# Nanobody variants against a mannose-specific PTS IIA component

The target is the mannose-specific IIA component of a sugar phosphotransferase system (PTS) from Selenomonadales. Its binding site is a largely helical surface, bordered by loops and a strand, that mixes hydrophobic and charged side chains. The binder is a 119-residue nanobody (VHH). All structures and binding outcomes described here are computed, not measured.

Target sequence: MVGVLLTSHGELCKQLMESSAMIAGTAMQMRAVPLEKGENPEAYKERVRAALLELDTGAGVIVLVDVLGGTPYNTVGFLSRTADIQIITGMNLPMVLSLTLERDESSEICDLVEQVSAGARDGIKVLCRKNKEE

Starting nanobody: DVQLVESGGGLVQAGGSLRLSCAASGFTFSKYNMYWGRQAPGKGREWVSGITSNSELTAYAKSVKGRFTISRDNAKNTLYLQMNNLKPEDTALYYCARQVLNQLGKYYWGQGTQVTVSS

Modelled complex:
Amino acid sequence: MVGVLLTSHGELCKQLMESSAMIAGTAMQMRAVPLEKGENPEAYKERVRAALLELDTGAGVIVLVDVLGGTPYNTVGFLSRTADIQIITGMNLPMVLSLTLERDESSEICDLVEQVSAGARDGIKVLCRKNKEE
Amino acid sequence: DVQLVESGGGLVQAGGSLRLSCAASGFTFSKYNMYWGRQAPGKGREWVSGITSNSELTAYAKSVKGRFTISRDNAKNTLYLQMNNLKPEDTALYYCARQVLNQLGKYYWGQGTQVTVSS
């Protein structure tokens, strides 16, 4: 089963996982590893490395990252050299819901990445009121 | 059946070294990540180290990093733990482990091998 790792500055990733669990139930093979305030990047890397070891059962791991270019992003980018991971930035709740509801034991990581990316955008709706004509 | 048989434990003086082995059978060893855990007297079991199926990623608990080295030989279905600069607090029953499929945090454990470090 493809594993899922959520990473962020602070508790965002943990809270997304908890909110997703309220909506869709607890997801299998999913972990959140938040970067703690003031944490040494090398210490964070070791926590992420341990999580990847537990999550990768041979099908790879999708890593969701809050923002491109921060410490969580740089950490997972470094580890991608030696781990079978796919990285998606701009983590949002639709992504986590998609991985909770649509991922099963037969899912392939490349297909899931496409599904999650589409779900991320489709979950953002602009609900406009009728505009007045002038 | 998953079988994990640890060996190589014993009594060693502080500062010494031991090499643990774990013989694996009942599953395709080369397809699974493998782990070492330990349990000191009167304490819960703690995670010590892990290694991916292809050995490209390793991880260690803070208390052993730099002193212990995990390795595997997929041709021999064997997991290893090289323990250097041993300390009395390393005294524990050491277990080989494989993750239960799709049950994160659940493991098949061996019976363990005793490591005793004297001061």

Numbering is sequential along each chain and follows no antibody scheme. In the starting model, binder N33 and Y35 in CDR1 hydrogen-bond to the backbone of target L53, while L57 and A59 in CDR2 rest against the helix around target R49. In CDR3, Q99, L104 and Y107 converge on target E54, and framework K65 forms a salt bridge with target E46. Each round mutates the parent, meaning the best design so far, and is compared with it.

## Round 1: Y35->F

The Y35->F variant probably binds much more strongly, and it becomes the parent. Removing the hydroxyl from this CDR1 residue gives up its hydrogen bond to the backbone of target L53, and the ring instead packs against target L53 and E54. Binder Q99 also gains packing against target E54. A plausible reading is that burying the hydroxyl costs more in lost hydration than its hydrogen bond repays.

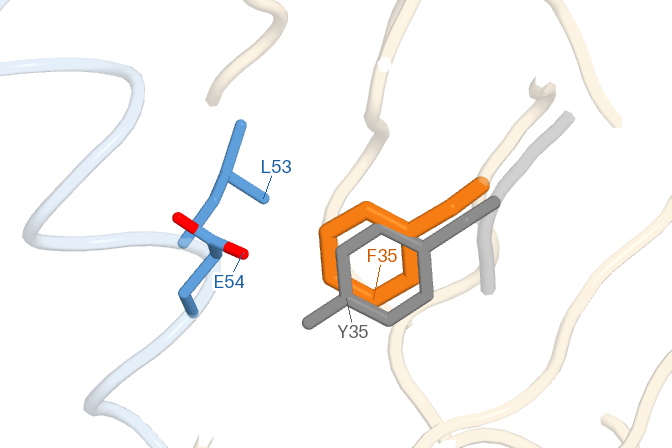
Y35->F beside target L53 and E54, with the old side chain in gray, the new one in orange and target residues in blue. These views use one predicted model apiece and draw its polar contacts as dashes; a bond that most other predictions lack is treated as absent in the text.

## Round 2: I51->Y

With I51->Y, predicted binding comes out far weaker than for the parent, and the mutation is dropped. I51 in CDR2 only grazes target L53, and the variant cannot be placed reliably on the target. This position usually faces the nanobody core, so a bulky tyrosine may distort the support for CDR2.

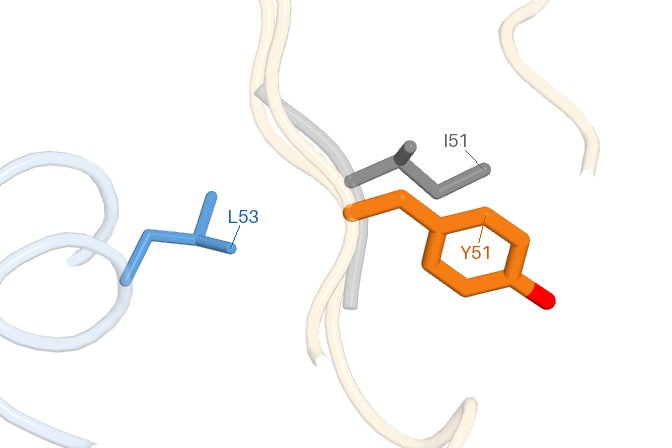
I51->Y, shown with target L53.

## Round 3: F35->Y/L104->V

F35->Y/L104->V is expected to lower affinity sharply, so the parent stands. Y35 regains its hydrogen bond to the backbone of target L53. In CDR3, the shorter V104 still touches target Q29, E54 and L55, but loses the contact with target R31 and the backbone hydrogen bond to target Q29. Either the hydroxyl or the shorter reach could be costly, and this round does not separate them.

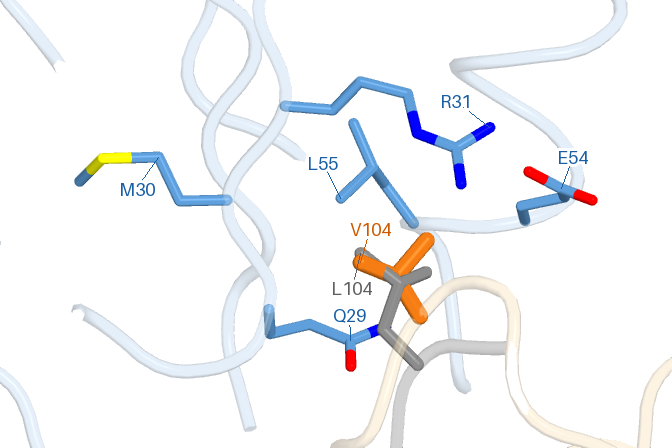
L104->V among target Q29, M30, R31, E54 and L55.

## Round 4: T58->M/Q99->R

Relative to the parent, T58->M/Q99->R is predicted to bind far worse and is not kept. T58 in CDR2 lies at the fringe of target R49 and L53, whereas Q99 in CDR3 packs against target E54 and hydrogen-bonds to its backbone. The variant yields no dependable complex. Q99 has more to lose, although the pair alone cannot show which mutation is responsible.

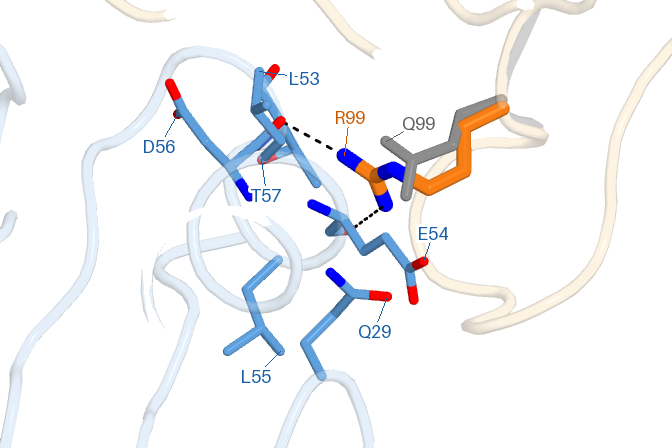
Q99->R near target Q29 and the stretch from L53 to T57.

## Round 5: N102->W

Introducing N102->W greatly decreases the computed affinity, and the parent is retained. N102 in CDR3 touches target M1 and hydrogen-bonds to its backbone. Tryptophan spreads across target M1, M28, Q29 and E105 but forfeits that bond, and binder L104 loses its backbone bond to target Q29. Broader contact apparently does not make up for the polar bonds that position the loop.

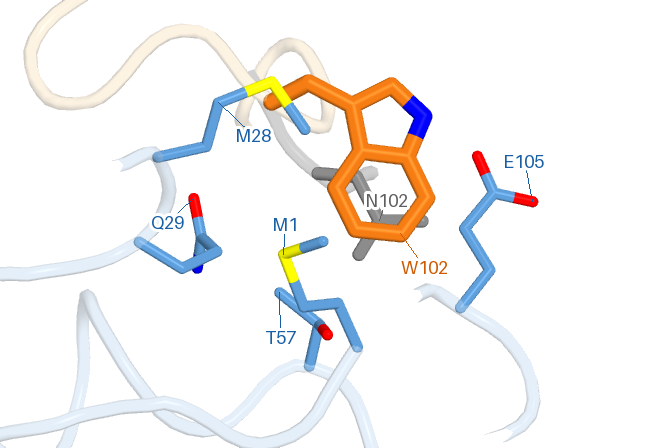
N102->W with target M1, M28, Q29, T57 and E105.

## Round 6: Q99->R

The prediction is that Q99->R alone weakens binding severely, so glutamine stays. No reliable binding mode emerges, which shows that this mutation is damaging even without T58->M. Although target E54 is acidic, the hydrogen bond from Q99 goes to its backbone, and a longer, charged arginine probably cannot fit the same space.

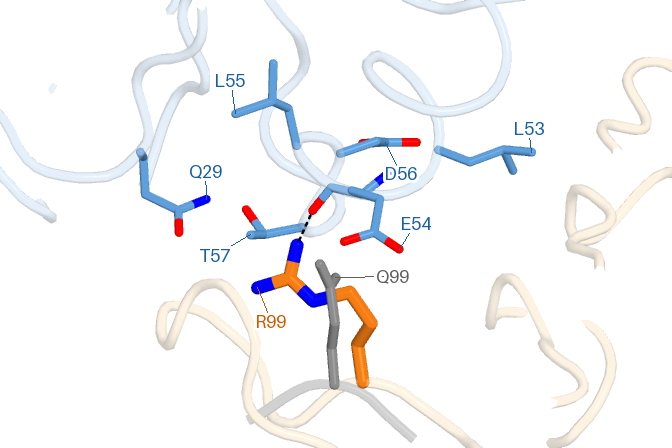
Q99->R alongside target Q29, L53, E54, L55, D56 and T57.

## Round 7: G50->A/T58->G

The G50->A/T58->G variant probably binds much less strongly and is set aside. In the parent, both CDR2 residues make only glancing contact with target L53, and the variant's placement is uncertain. A methyl group at position 50 may crowd the interface, or glycine at 58 may loosen the strand, but neither is tested alone.

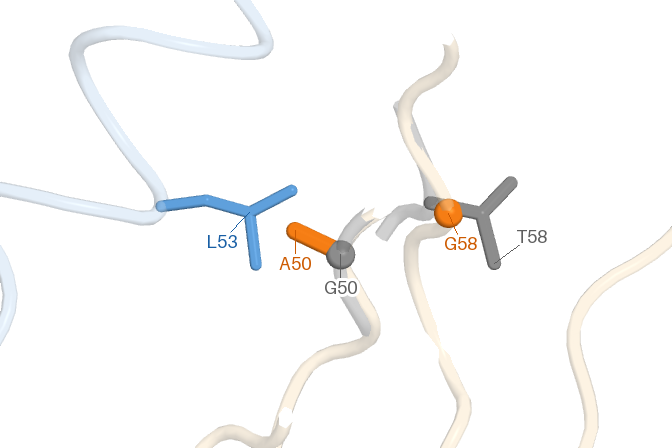
G50->A/T58->G near target L53, with the variant laid onto the parent's pose.

## Round 8: F35->M

With F35->M, modelled binding comes out far weaker, and F35 is kept. The parent's ring lies against target L53 and E54, while the methionine variant finds no well-defined position on the target. Hydrophobicity alone seems insufficient here, perhaps because a flexible chain cannot supply the flat, rigid face of a ring.

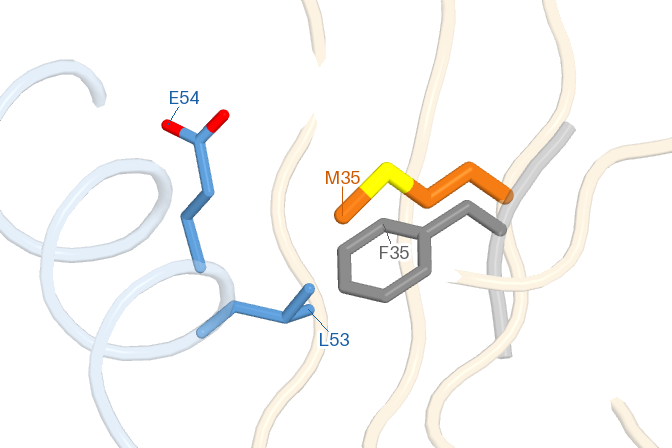
F35->M next to target L53 and E54.

## Round 9: F35->L/L57->Y

F35->L/L57->Y is expected to reduce affinity greatly, leaving the parent in place. The pair removes the CDR1 ring and enlarges a CDR2 leucine that sits against target R49 and L53. The resulting complex is too uncertain to interpret. Loss of the ring would agree with round 8, but crowding by Y57 is also possible.

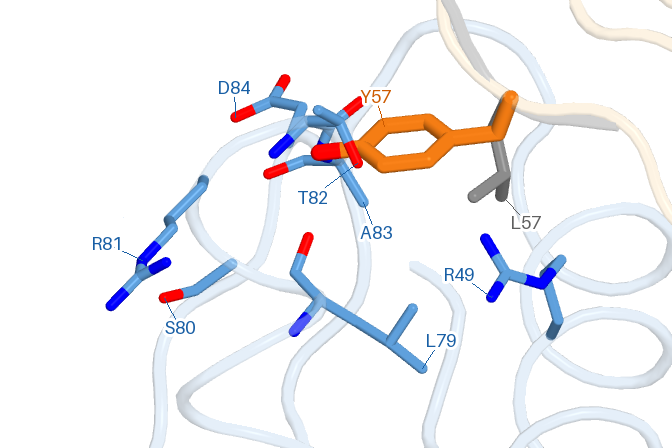
L57->Y with target R49 and L79 through D84, with the variant laid onto the parent's pose.

## Round 10: S53->R/E56->R

Compared with the parent, S53->R/E56->R is predicted to bind better, and both CDR2 mutations are carried forward. Binder S53 has no stable partner, whereas R53 forms a salt bridge with target D56 and packs against target G58. Binder E56 only brushes target T82, whereas R56 hydrogen-bonds to the backbone of target R81. The long, positive side chains appear to extend the interface, outweighing some lost CDR3 contact with target M1 and Q29.

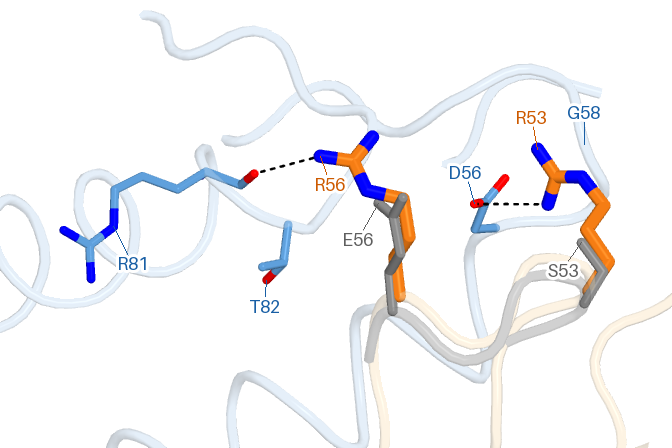
S53->R/E56->R with target D56, G58, R81 and T82.

## Round 11: T58->M/L104->V

Introducing T58->M/L104->V decreases the predicted affinity, and neither mutation is adopted. Like threonine, M58 hardly reaches target R49 and L53. V104 keeps the leucine's contacts with target R31, E54 and L55 and adds packing and a backbone hydrogen bond to target Q29. The contacts do not explain the decline.

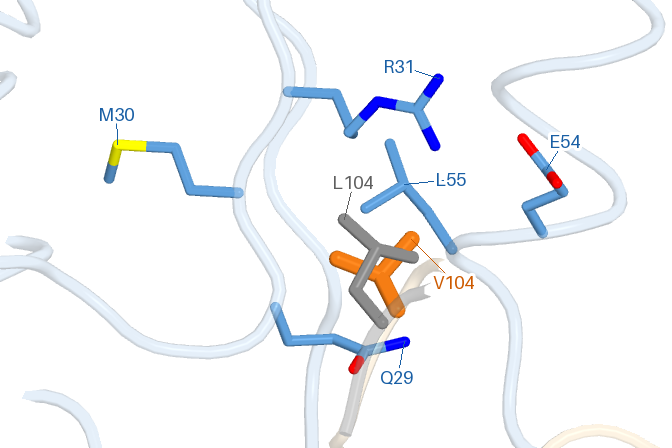
L104->V beside target Q29, M30, R31, E54 and L55.

## Round 12: F35->Y

The models indicate that F35->Y greatly weakens binding, so the parent is unchanged. Tyrosine again hydrogen-bonds to the backbone of target L53, and here it loses packing against target E54. This single reversal mirrors round 1 and supports the inference that the site accommodates a bare ring better than one carrying a hydroxyl.

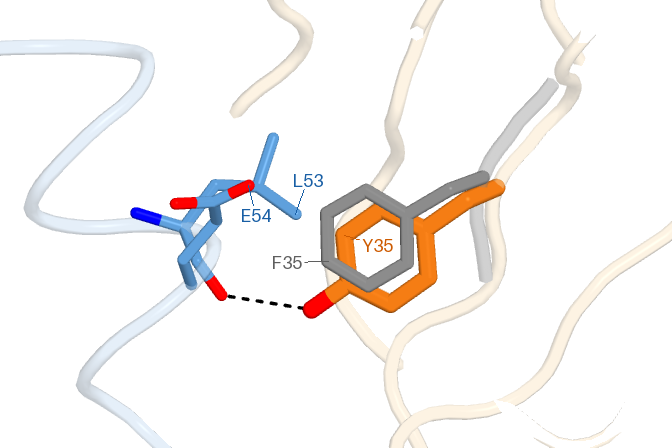
F35->Y against target L53 and E54.

## Round 13: G50->S/R56->K

The G50->S/R56->K variant probably binds far less strongly and is discarded. In the parent, G50 skims target L53 and R56 bonds to the backbone of target R81, but the variant has no trustworthy placement. Lysine keeps the charge while losing arginine's hydrogen-bonding geometry. Together with round 7, the result suggests little room at position 50, although a second mutation is present each time.

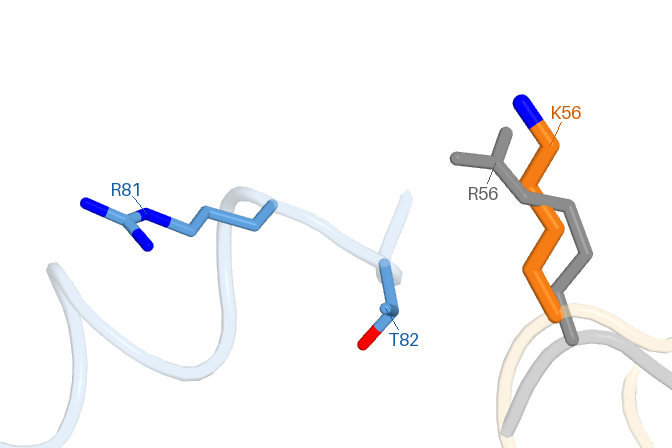
R56->K near target R81 and T82.

## Round 14: R53->S

With R53->S, computed binding comes out weaker than for the parent, so arginine remains. Serine loses the salt bridge to target D56 and the packing against target G58, with no lasting contact in their place. Because binder R56 is still present, this reversal isolates a contribution from R53, most likely through charge pairing.

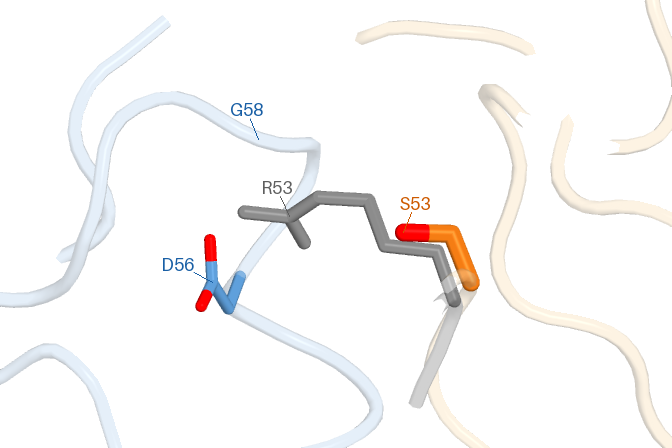
R53->S beside target D56 and G58.

## Round 15: T52->E

T52->E is expected to raise affinity, and the variant becomes the parent. T52 in CDR2 packs against target L53, which glutamate scarcely reaches. Elsewhere, binder Q103 gains a backbone hydrogen bond to target Q29, while binder R56 loses its bond to target R81. These changes do not clearly explain the gain. Glutamate might help balance the nearby CDR2 arginines, but that is conjecture.

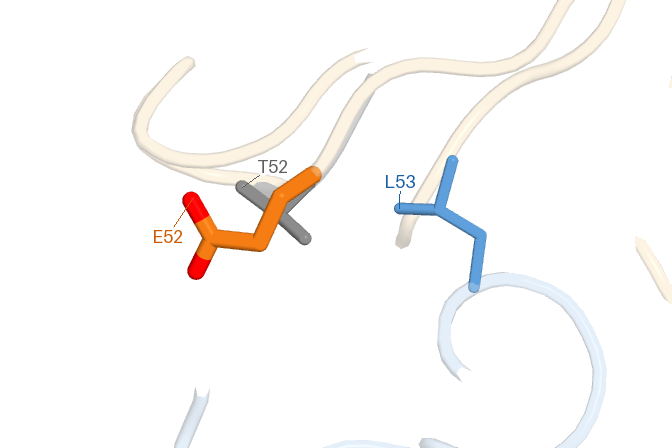
T52->E, shown with target L53.

## Round 16: L104->S

Against the parent, L104->S is predicted to bind worse, and leucine is retained. Serine keeps the backbone hydrogen bond to target Q29 and forms a hydrogen bond to target R31, but gives up packing against target R31, E54 and L55. The new polar contact seems a poor exchange for leucine's nonpolar bulk, a reading compatible with both valine-containing variants.

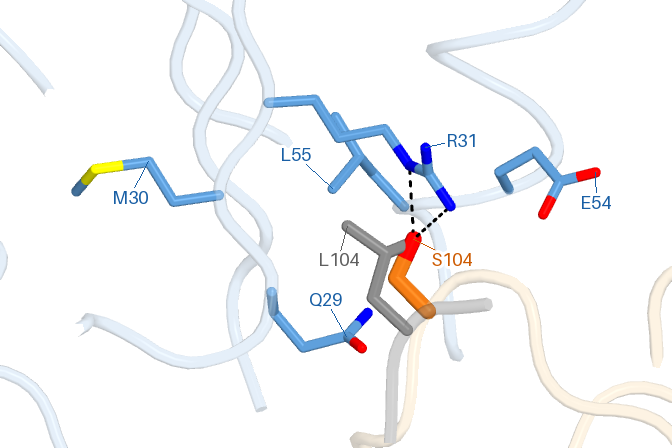
L104->S among target Q29, M30, R31, E54 and L55.

## Round 17: Y107->H

Introducing Y107->H sharply decreases the modelled affinity, so Y107 stays. This CDR3 tyrosine hydrogen-bonds to target E54, whereas histidine holds no steady contact. The nanobody shifts on the target, and hydrogen bonds from binder N33 to target D56 and from binder N102 to target E105 disappear. Tyrosine's longer reach may therefore help fix the orientation of the whole binder.

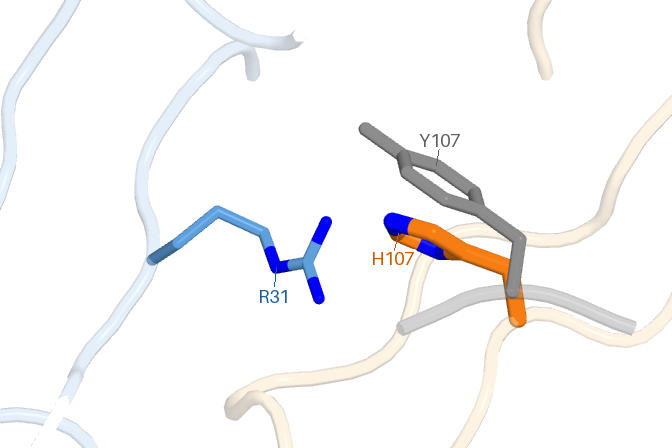
Y107->H near target R31, with the parent laid onto the variant's pose.

## Round 18: A59->G/Y107->D

The prediction is that A59->G/Y107->D greatly weakens binding, and the parent is kept. Glycine removes the CDR2 methyl group that rests on target R49 and A50, while aspartate replaces the hydrogen-bond donor to target E54 with a like charge. No convincing complex results. Damage at position 107 would agree with round 17, but the share due to A59->G is unknown.

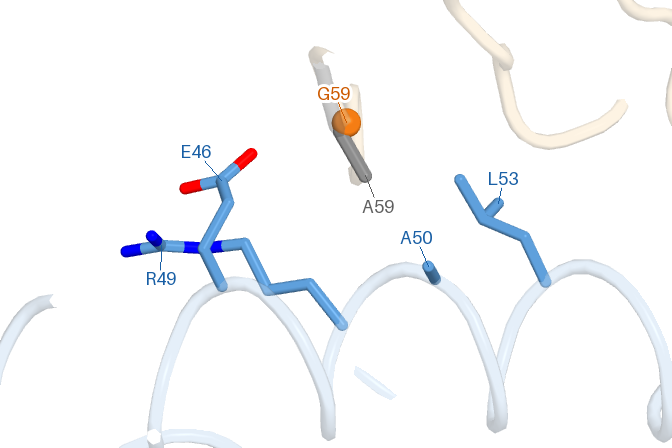
A59->G with target E46, R49, A50 and L53, with the variant laid onto the parent's pose.

## The best design: Y35->F/T52->E/S53->R/E56->R

The best design is the round 15 variant, which also carries the mutations from rounds 1 and 10. It is predicted to bind far better than the starting nanobody, and its interface is modelled with confidence.

Final nanobody: DVQLVESGGGLVQAGGSLRLSCAASGFTFSKYNMFWGRQAPGKGREWVSGIERNSRLTAYAKSVKGRFTISRDNAKNTLYLQMNNLKPEDTALYYCARQVLNQLGKYYWGQGTQVTVSS

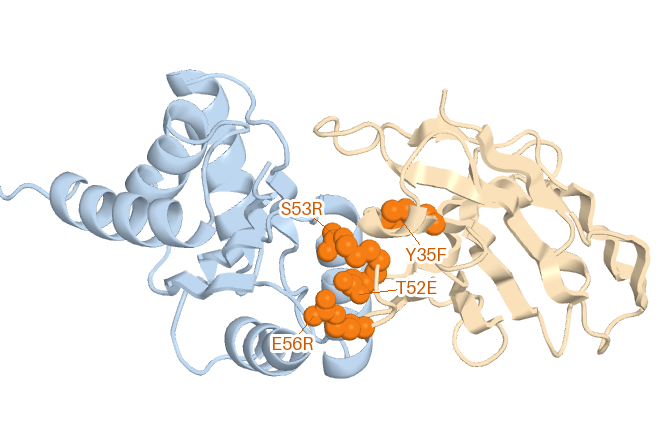
The whole final complex, with the target in pale blue, the binder in pale orange and side chains that differ from the start as orange spheres.

## What the predictions favor

The interface centers on target L53 and E54. The predictions favor an aromatic ring without a hydroxyl at binder position 35 to cover both, with glutamine at 99 bonding to the backbone of target E54 and tyrosine at 107 bonding to the same residue. Leucine at 104 supplies nonpolar bulk against target R31, E54 and L55, and a compact asparagine at 102 bonds to target M1 and E105.

In CDR2, the predictions favor arginine at 53, opposite target D56, and glutamate at 52, for reasons that remain unclear. Binder R56 is carried along without separate evidence of benefit. Binder N33, L57, A59 and K65 maintain contacts along the target from E46 to D56, although none is varied alone.

The predictions argue against tyrosine or methionine at 35, oversized residues at 51, 99 and 102, and shorter side chains at 104 and 107. More tentatively, they argue against replacing glycine at 50. Added hydrogen bonds or wider contact are not enough in themselves: the favored designs keep a close fit around target L53 and E54 and add complementary charge at the edge of the site.